# Designing a minibinder for a ferredoxin

The target is a ferredoxin from Candidatus Collierbacteria.

Target sequence: MSDPRLKRKFIVSIDPERCIGCGSCESISELIFKLNEKGVAEVRSQDGDDEDKLLAAQSCPTNAIKVVDLETGEVQWPKVKIQKGGEEGEE

Starting binder sequence: SLRYVRVRIRVRKRRRKRLKAILFFIFQVNTGYGPSSRMKVPESGTFTWSYNGVTVTFTVYEDGNNLIAEVDMPEEYVDELRERWPNVDIEVQ

Predicted starting complex, target first:
Amino acid sequence: MSDPRLKRKFIVSIDPERCIGCGSCESISELIFKLNEKGVAEVRSQDGDDEDKLLAAQSCPTNAIKVVDLETGEVQWPKVKIQKGGEEGEE
Amino acid sequence: SLRYVRVRIRVRKRRRKRLKAILFFIFQVNTGYGPSSRMKVPESGTFTWSYNGVTVTFTVYEDGNNLIAEVDMPEEYVDELRERWPNVDIEVQ
């Protein structure tokens, strides 16, 4: 499929329970991310550069940032984890 | 069991922001602290990022159309680094 003018549009979301408040995402793009009053990252705007969304997610040490391709629904980040060592997303 | 290795990271010059994101991750795995907006990657040279008394030293230089960064990091995170940026040239020295 060719869309000659438009890059894929990503949507980001943040898991506040994973966020340690490091600020790397805000440092990459203040347009997209901010730390709130509790020191937890929030999405400020989805209108930022899609590459910045992925870079922020990739730099997040706790994988608190999820990036989804809006058109396909495919999760771009985090990568699918093989469940070893008993790490789970819920109880 | 914590061992440090020196990694060399090569990105295209136009991808300076990508290099910055990679170095943010490396700083965090070295120190446990997040970077700040004041942390900059210079055009070239040896520089440090410091937070709360903890310091990481980087060297950045140009090689043709590429930027090269060199930094020590815990060996145990090298595989994760490559997994996070699979299309980036990352060499353990």

All structures and binding effects described here are predicted by computation, and none is a laboratory measurement.

## The binder's first helix

Q: The starting binder is our template, the best design so far. Its Q28 rests against target C22 and P61 and hydrogen bonds to the backbone of target S59. What does Q28K do?

A: The design ranks lower, and no reliable bound structure emerges. A longer, charged side chain may fit poorly beside cysteine and proline.

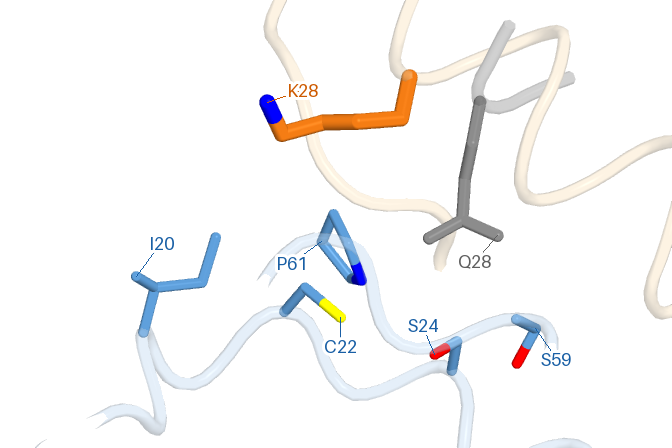
Q28K near target C22, S59 and P61, with the old side chain gray, the new one orange and target residues blue. Dashes in these pictures mark polar contacts in a single prediction; some don't hold up in repeat predictions, and the text doesn't count them.

Q: Binder F25 only grazes target Q58 and S59. How does F25I fare?

A: Predicted binding is much weaker, and the binder's placement becomes uncertain. Such light contacts do not explain the loss, though the flat ring may support the helix in a way that branched isoleucine cannot.

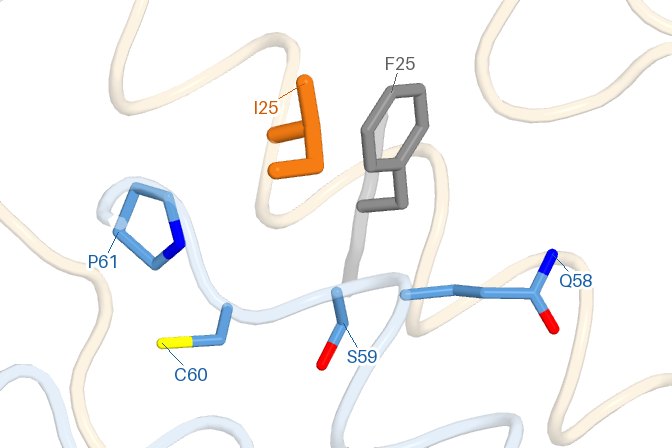
F25I beside target Q58, S59 and P61.

Q: Binder A21 sits against target L55. What follows from the added bulk of A21V?

A: A large predicted loss, with no dependable model of the complex. The space may be too tight for valine, which also favors helices less than alanine does.

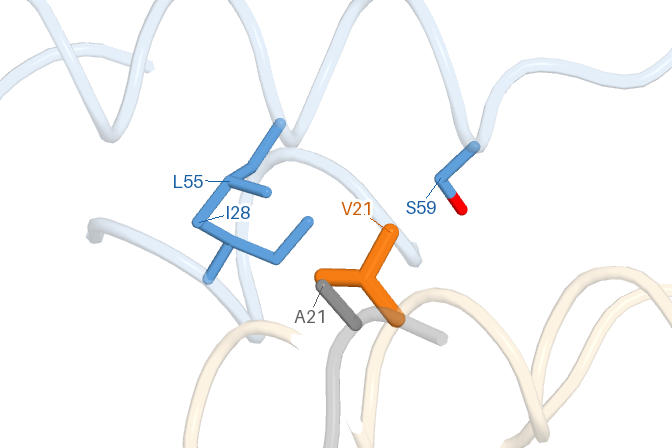
A21V with target I28, L55 and S59.

## The binder's second helix

Q: Binder R84 hydrogen bonds through its backbone to target Q58. Its side chain bonds to target N63 and the backbones of Q58 and C60, and lies against W77. What happens with R84Y?

A: The design ranks far worse and has no convincing bound arrangement. Tyrosine's lone hydroxyl probably cannot replace arginine's spread of hydrogen bond donors.

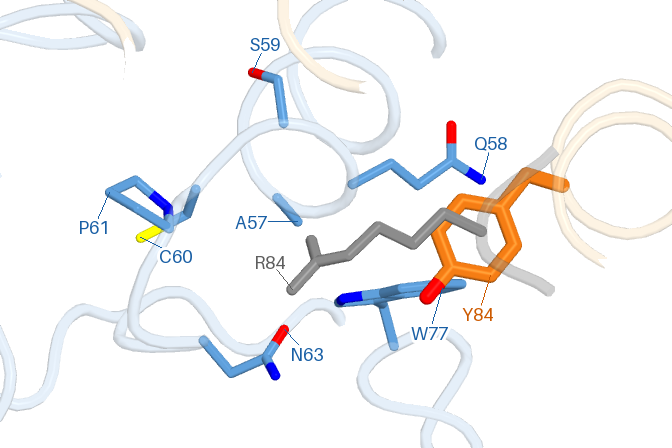
R84Y among target Q58, C60, N63 and W77.

Q: And R84K, which keeps a positive charge at that same site?

A: This too ranks far lower, and how it would dock is unclear. Charge alone seems insufficient, so the shape of arginine's tip may matter.

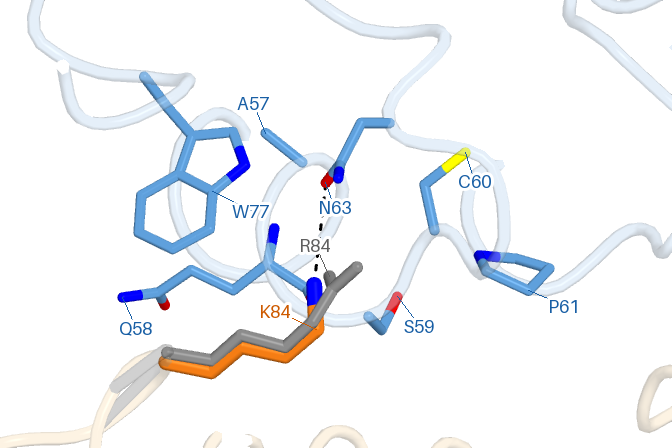
R84K among target Q58, C60, N63 and W77.

## The loop at positions 33 to 38 and the nearby helix

Q: Binder S36, in the loop after the first helix, just brushes target S27. What comes of removing its side chain with S36G?

A: Predicted binding is stronger, and this design becomes the template. G36 only skims target C22 and S24, but the interface shifts around it. Binder Y33 now meets target I20, R84 rests on Q58, and W85 reaches L55. Binder P35 leaves target S24, while binder Q28 and W85 lose their hydrogen bonds to target S59 and Q58, respectively. Glycine's flexibility plausibly lets the binder settle differently.

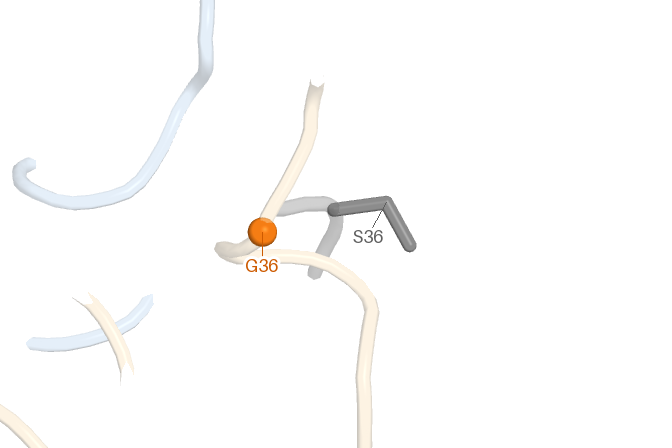
S36G, with the old binder laid onto the new pose and no target residue close enough to be drawn.

Q: In this template, binder F25 lies against target S59 and P61. What is the effect of F25R?

A: The design ranks worse. R25 keeps only the contact with target P61. Binder W85 regains its hydrogen bond to target Q58, but packing is lost between binder Q28, R84 and W85 and target C22, Q58 and L55, respectively. Together with F25I, this suggests that an aromatic ring suits the position.

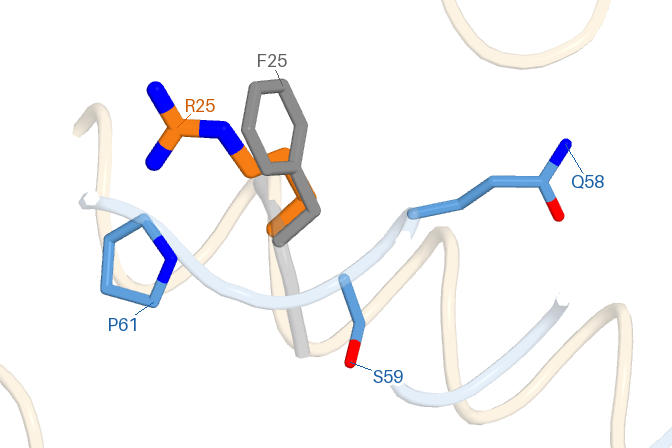
F25R near target Q58, S59 and P61.

Q: Binder R38, in the loop, has no lasting contact with the target. How does R38P compare?

A: The ranking is essentially unchanged, so the template keeps R38. Proline nestles against target C22, G23 and S24, while binder Y33 loses target I20. These changes may offset each other.

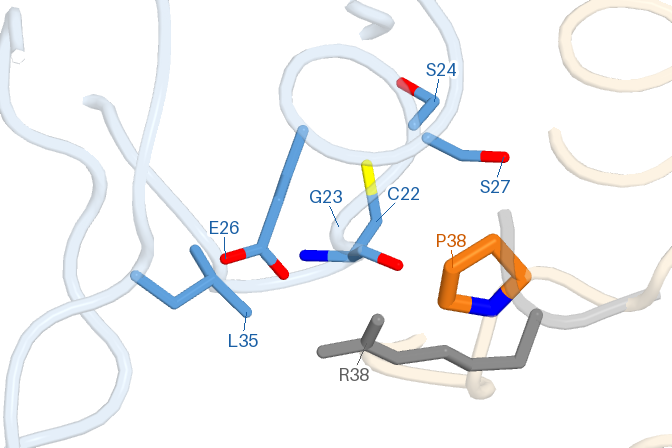
R38P beside target C22, G23 and S24.

Q: Binder S37 rests on target G23. What does the extra methyl group of S37T do?

A: Predicted binding stays about the same. T37 makes only glancing contact with target C22 and G23, and binder G36 gains a backbone hydrogen bond with the backbone of target G21. The loop appears able to adjust without net benefit, and S37 stays.

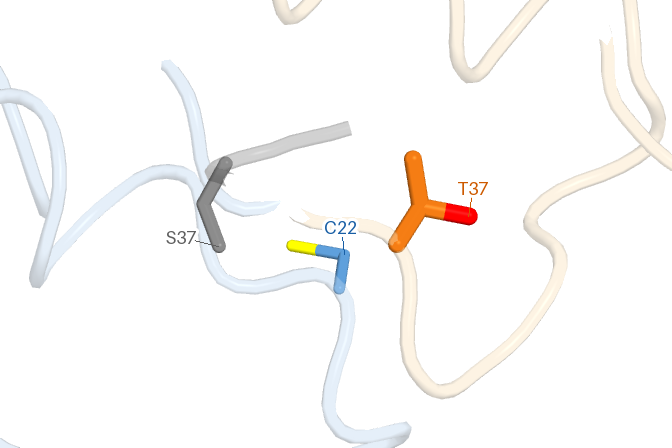
S37T near target C22, with the old binder laid onto the new pose.

Q: Binder K20, on the first helix, hydrogen bonds to both the side chain and the backbone of target S27. What about K20R?

A: It ranks about level with the template and is set aside. R20 scarcely reaches target S27, and binder R84 stops packing against target Q58. The lysine's hydrogen bonds apparently add little, perhaps because water competes for them.

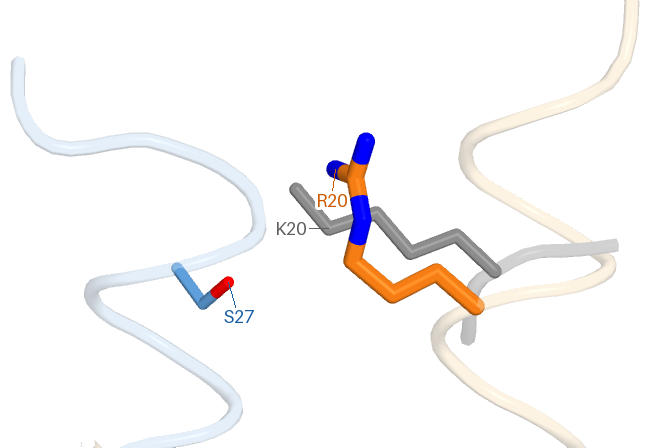
K20R next to target S27.

Q: Binder Q28 still sits against target C22 and P61. Where does the shorter amide of Q28N rank?

A: Close to the template, which keeps Q28. N28 holds the same contacts, although binder R84 again loses its packing on target Q58. Compared with the earlier lysine, this suggests that a neutral amide matters more than its exact length.

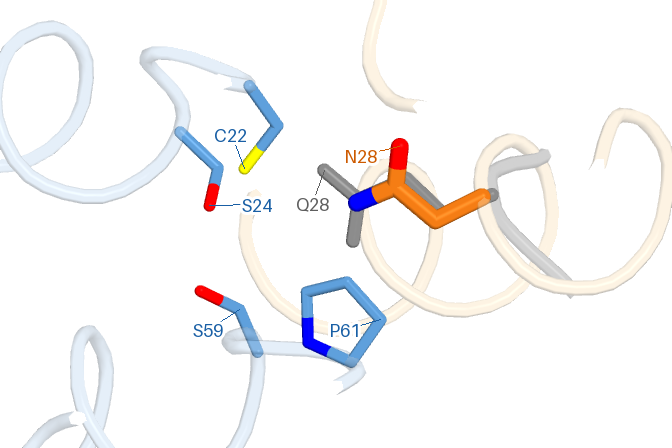
Q28N with target C22, S24, S59 and P61.

## Both helices and their flanking loops

Q: Binder R84 hydrogen bonds to target Q58, C60 and N63 and lies against Q58 and W77. How does R84K fare now that the template carries G36?

A: It brings a predicted loss. This time the complex can be modelled, and K84 reproduces all of arginine's contacts, while binder Q28 loses target C22. The contacts at position 84 do not explain the drop, though arginine's broad, flat tip may make the same interactions with better geometry.

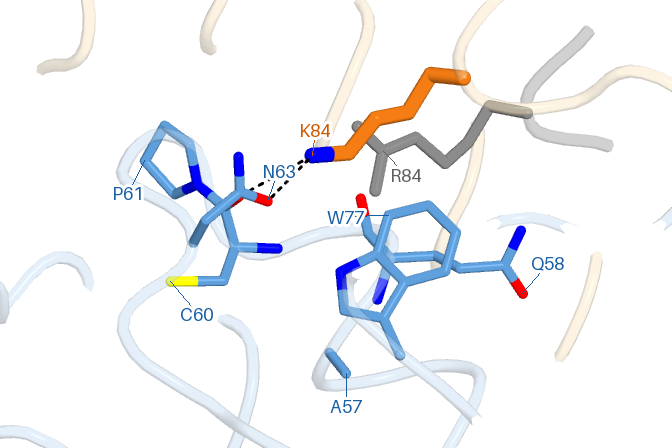
R84K with target Q58, C60, N63 and W77.

Q: Binder F24, on the first helix, lies against target S24 and S27. What results from F24L?

A: A large predicted gain, and this design is the new template, carrying both G36 and L24. Leucine keeps target S24 and trades S27 for I28, while binder R84 gives up its packing on target Q58. The smaller aliphatic side chain probably fits this target helix more snugly, with isoleucine as a nonpolar partner. Fit is likely the key, since F24 also touched target I28 in the starting design.

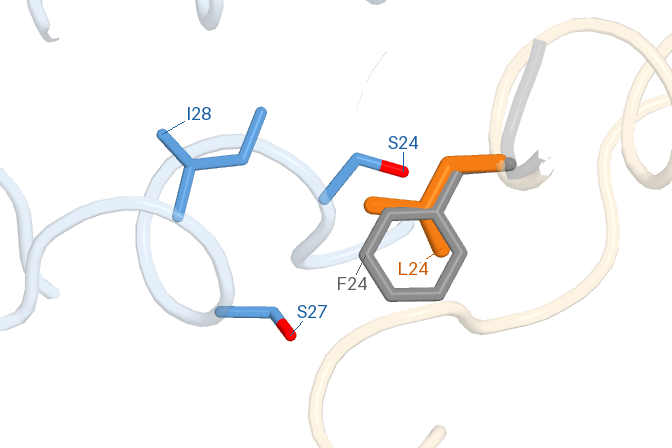
F24L against target S24, S27 and I28.

Q: Binder R15, in the loop before the first helix, forms a salt bridge with target E51. What happens when R15E reverses its charge?

A: The ranking hardly moves, and R15 is retained. E15 has no persistent target contact. Elsewhere, binder R38 gains a salt bridge with target E30, and binder S37 leaves target G23. The original bridge may be dispensable because binder R18 also pairs with target E51, or the new bridge may compensate.

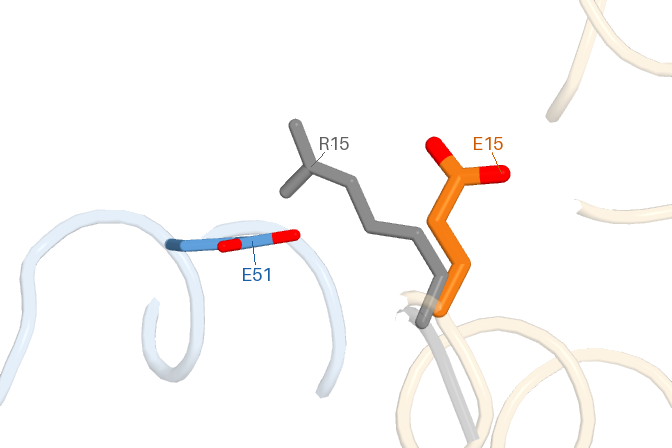
R15E near target E51.

Q: Its neighbor, binder R14, makes no regular contact with the target. How does R14S turn out?

A: Predicted binding is much the same, and the template stands. Serine also stays clear of the target, so this position probably contributes little to the interface.

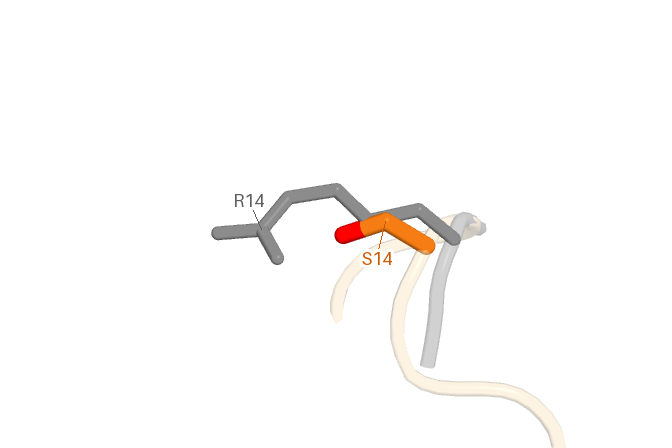
R14S, with no target residue close enough to be drawn.

Q: Binder R84 still hydrogen bonds to target Q58, C60 and N63 and rests on W77. What does the broad ring system of R84W do here?

A: The design ranks far lower. W84 presses against target Q58, P61, N63 and W77 and keeps the hydrogen bonds to Q58, but loses those to C60 and N63. Binder R18 also loses its salt bridge with target E51, and binder F25 leaves target S59. Wider packing does not seem to repay the lost polar contacts.

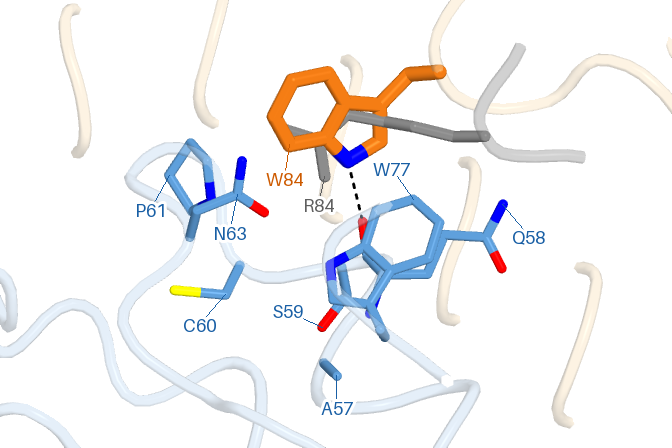
R84W among target Q58, C60, P61, N63 and W77.

Q: Binder S37 rests on target G23, next to the glycine at binder position 36. What follows from S37G?

A: There is no clear predicted change, so S37 remains. G37 makes a backbone hydrogen bond with the backbone of target C22, while binder Q28 loses contact with that cysteine. Serine, threonine and glycine all appear acceptable here.

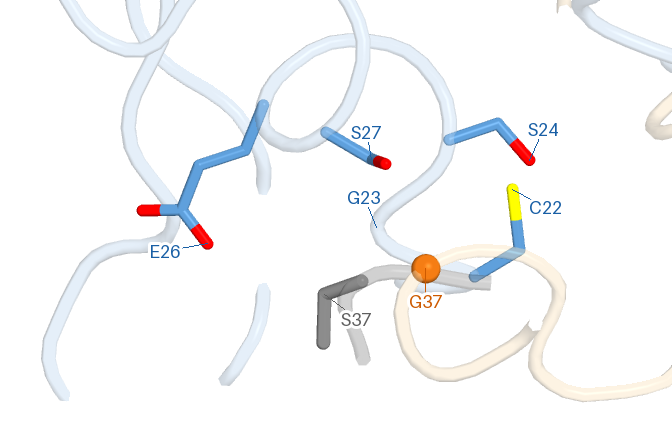
S37G beside target C22, G23 and S24.

Q: With G36 and L24 in place, what happens when R84Y replaces the arginine that bonds to target Q58, C60 and N63?

A: Predicted binding is far weaker. Y84 lies against target Q58, P61, N63 and W77. It keeps its backbone hydrogen bond to Q58, and its side chain bonds to N63 and the backbone of P61, but no longer to the backbones of Q58 and C60. Those carbonyls likely prefer a positively charged donor, and the lysine results suggest that arginine's shape matters as well.

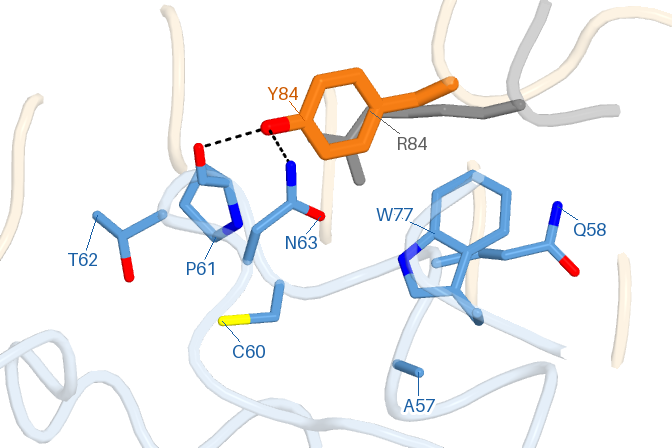
R84Y with target Q58, C60, P61, N63 and W77.

## What this target wants from a binder

The best design carries S36G and F24L and ranks far higher than the start.

Final binder sequence: SLRYVRVRIRVRKRRRKRLKAILLFIFQVNTGYGPGSRMKVPESGTFTWSYNGVTVTFTVYEDGNNLIAEVDMPEEYVDELRERWPNVDIEVQ

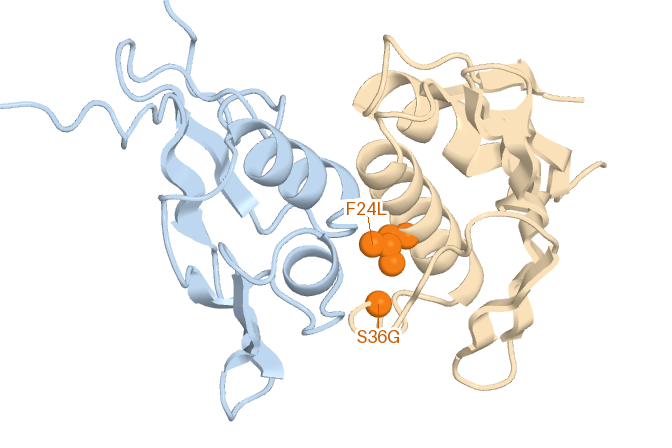
The whole final complex, with the target pale blue, the binder pale orange and the side chains that differ from the start as orange spheres.

The predictions favor a closely fitted first helix. It needs leucine at binder position 24 against target S24 and I28, a small alanine at 21 against target L55, phenylalanine at 25 over target S59 and P61, and a neutral amide at 28 beside target C22 and P61. In the following loop they favor glycine at 36, whose backbone bonds to target C22 in the final model.

On the second helix they favor arginine at binder position 84, bonding to target N63 and the backbones of Q58 and C60 while resting on W77. Binder K17 and R18 form salt bridges with target D52 and E51, and binder Y33 and W85 add packing, but these positions are not varied, so their importance is untested.

Binder positions 14, 15, 20, 37 and 38 tolerate the substitutions tried, with no predicted benefit. The substitutions to avoid are valine at 21, isoleucine or arginine at 25, lysine at 28, and lysine, tyrosine or tryptophan at 84. On this surface, the predictions favor well-matched shape and hydrogen bond geometry over added bulk or extra contacts.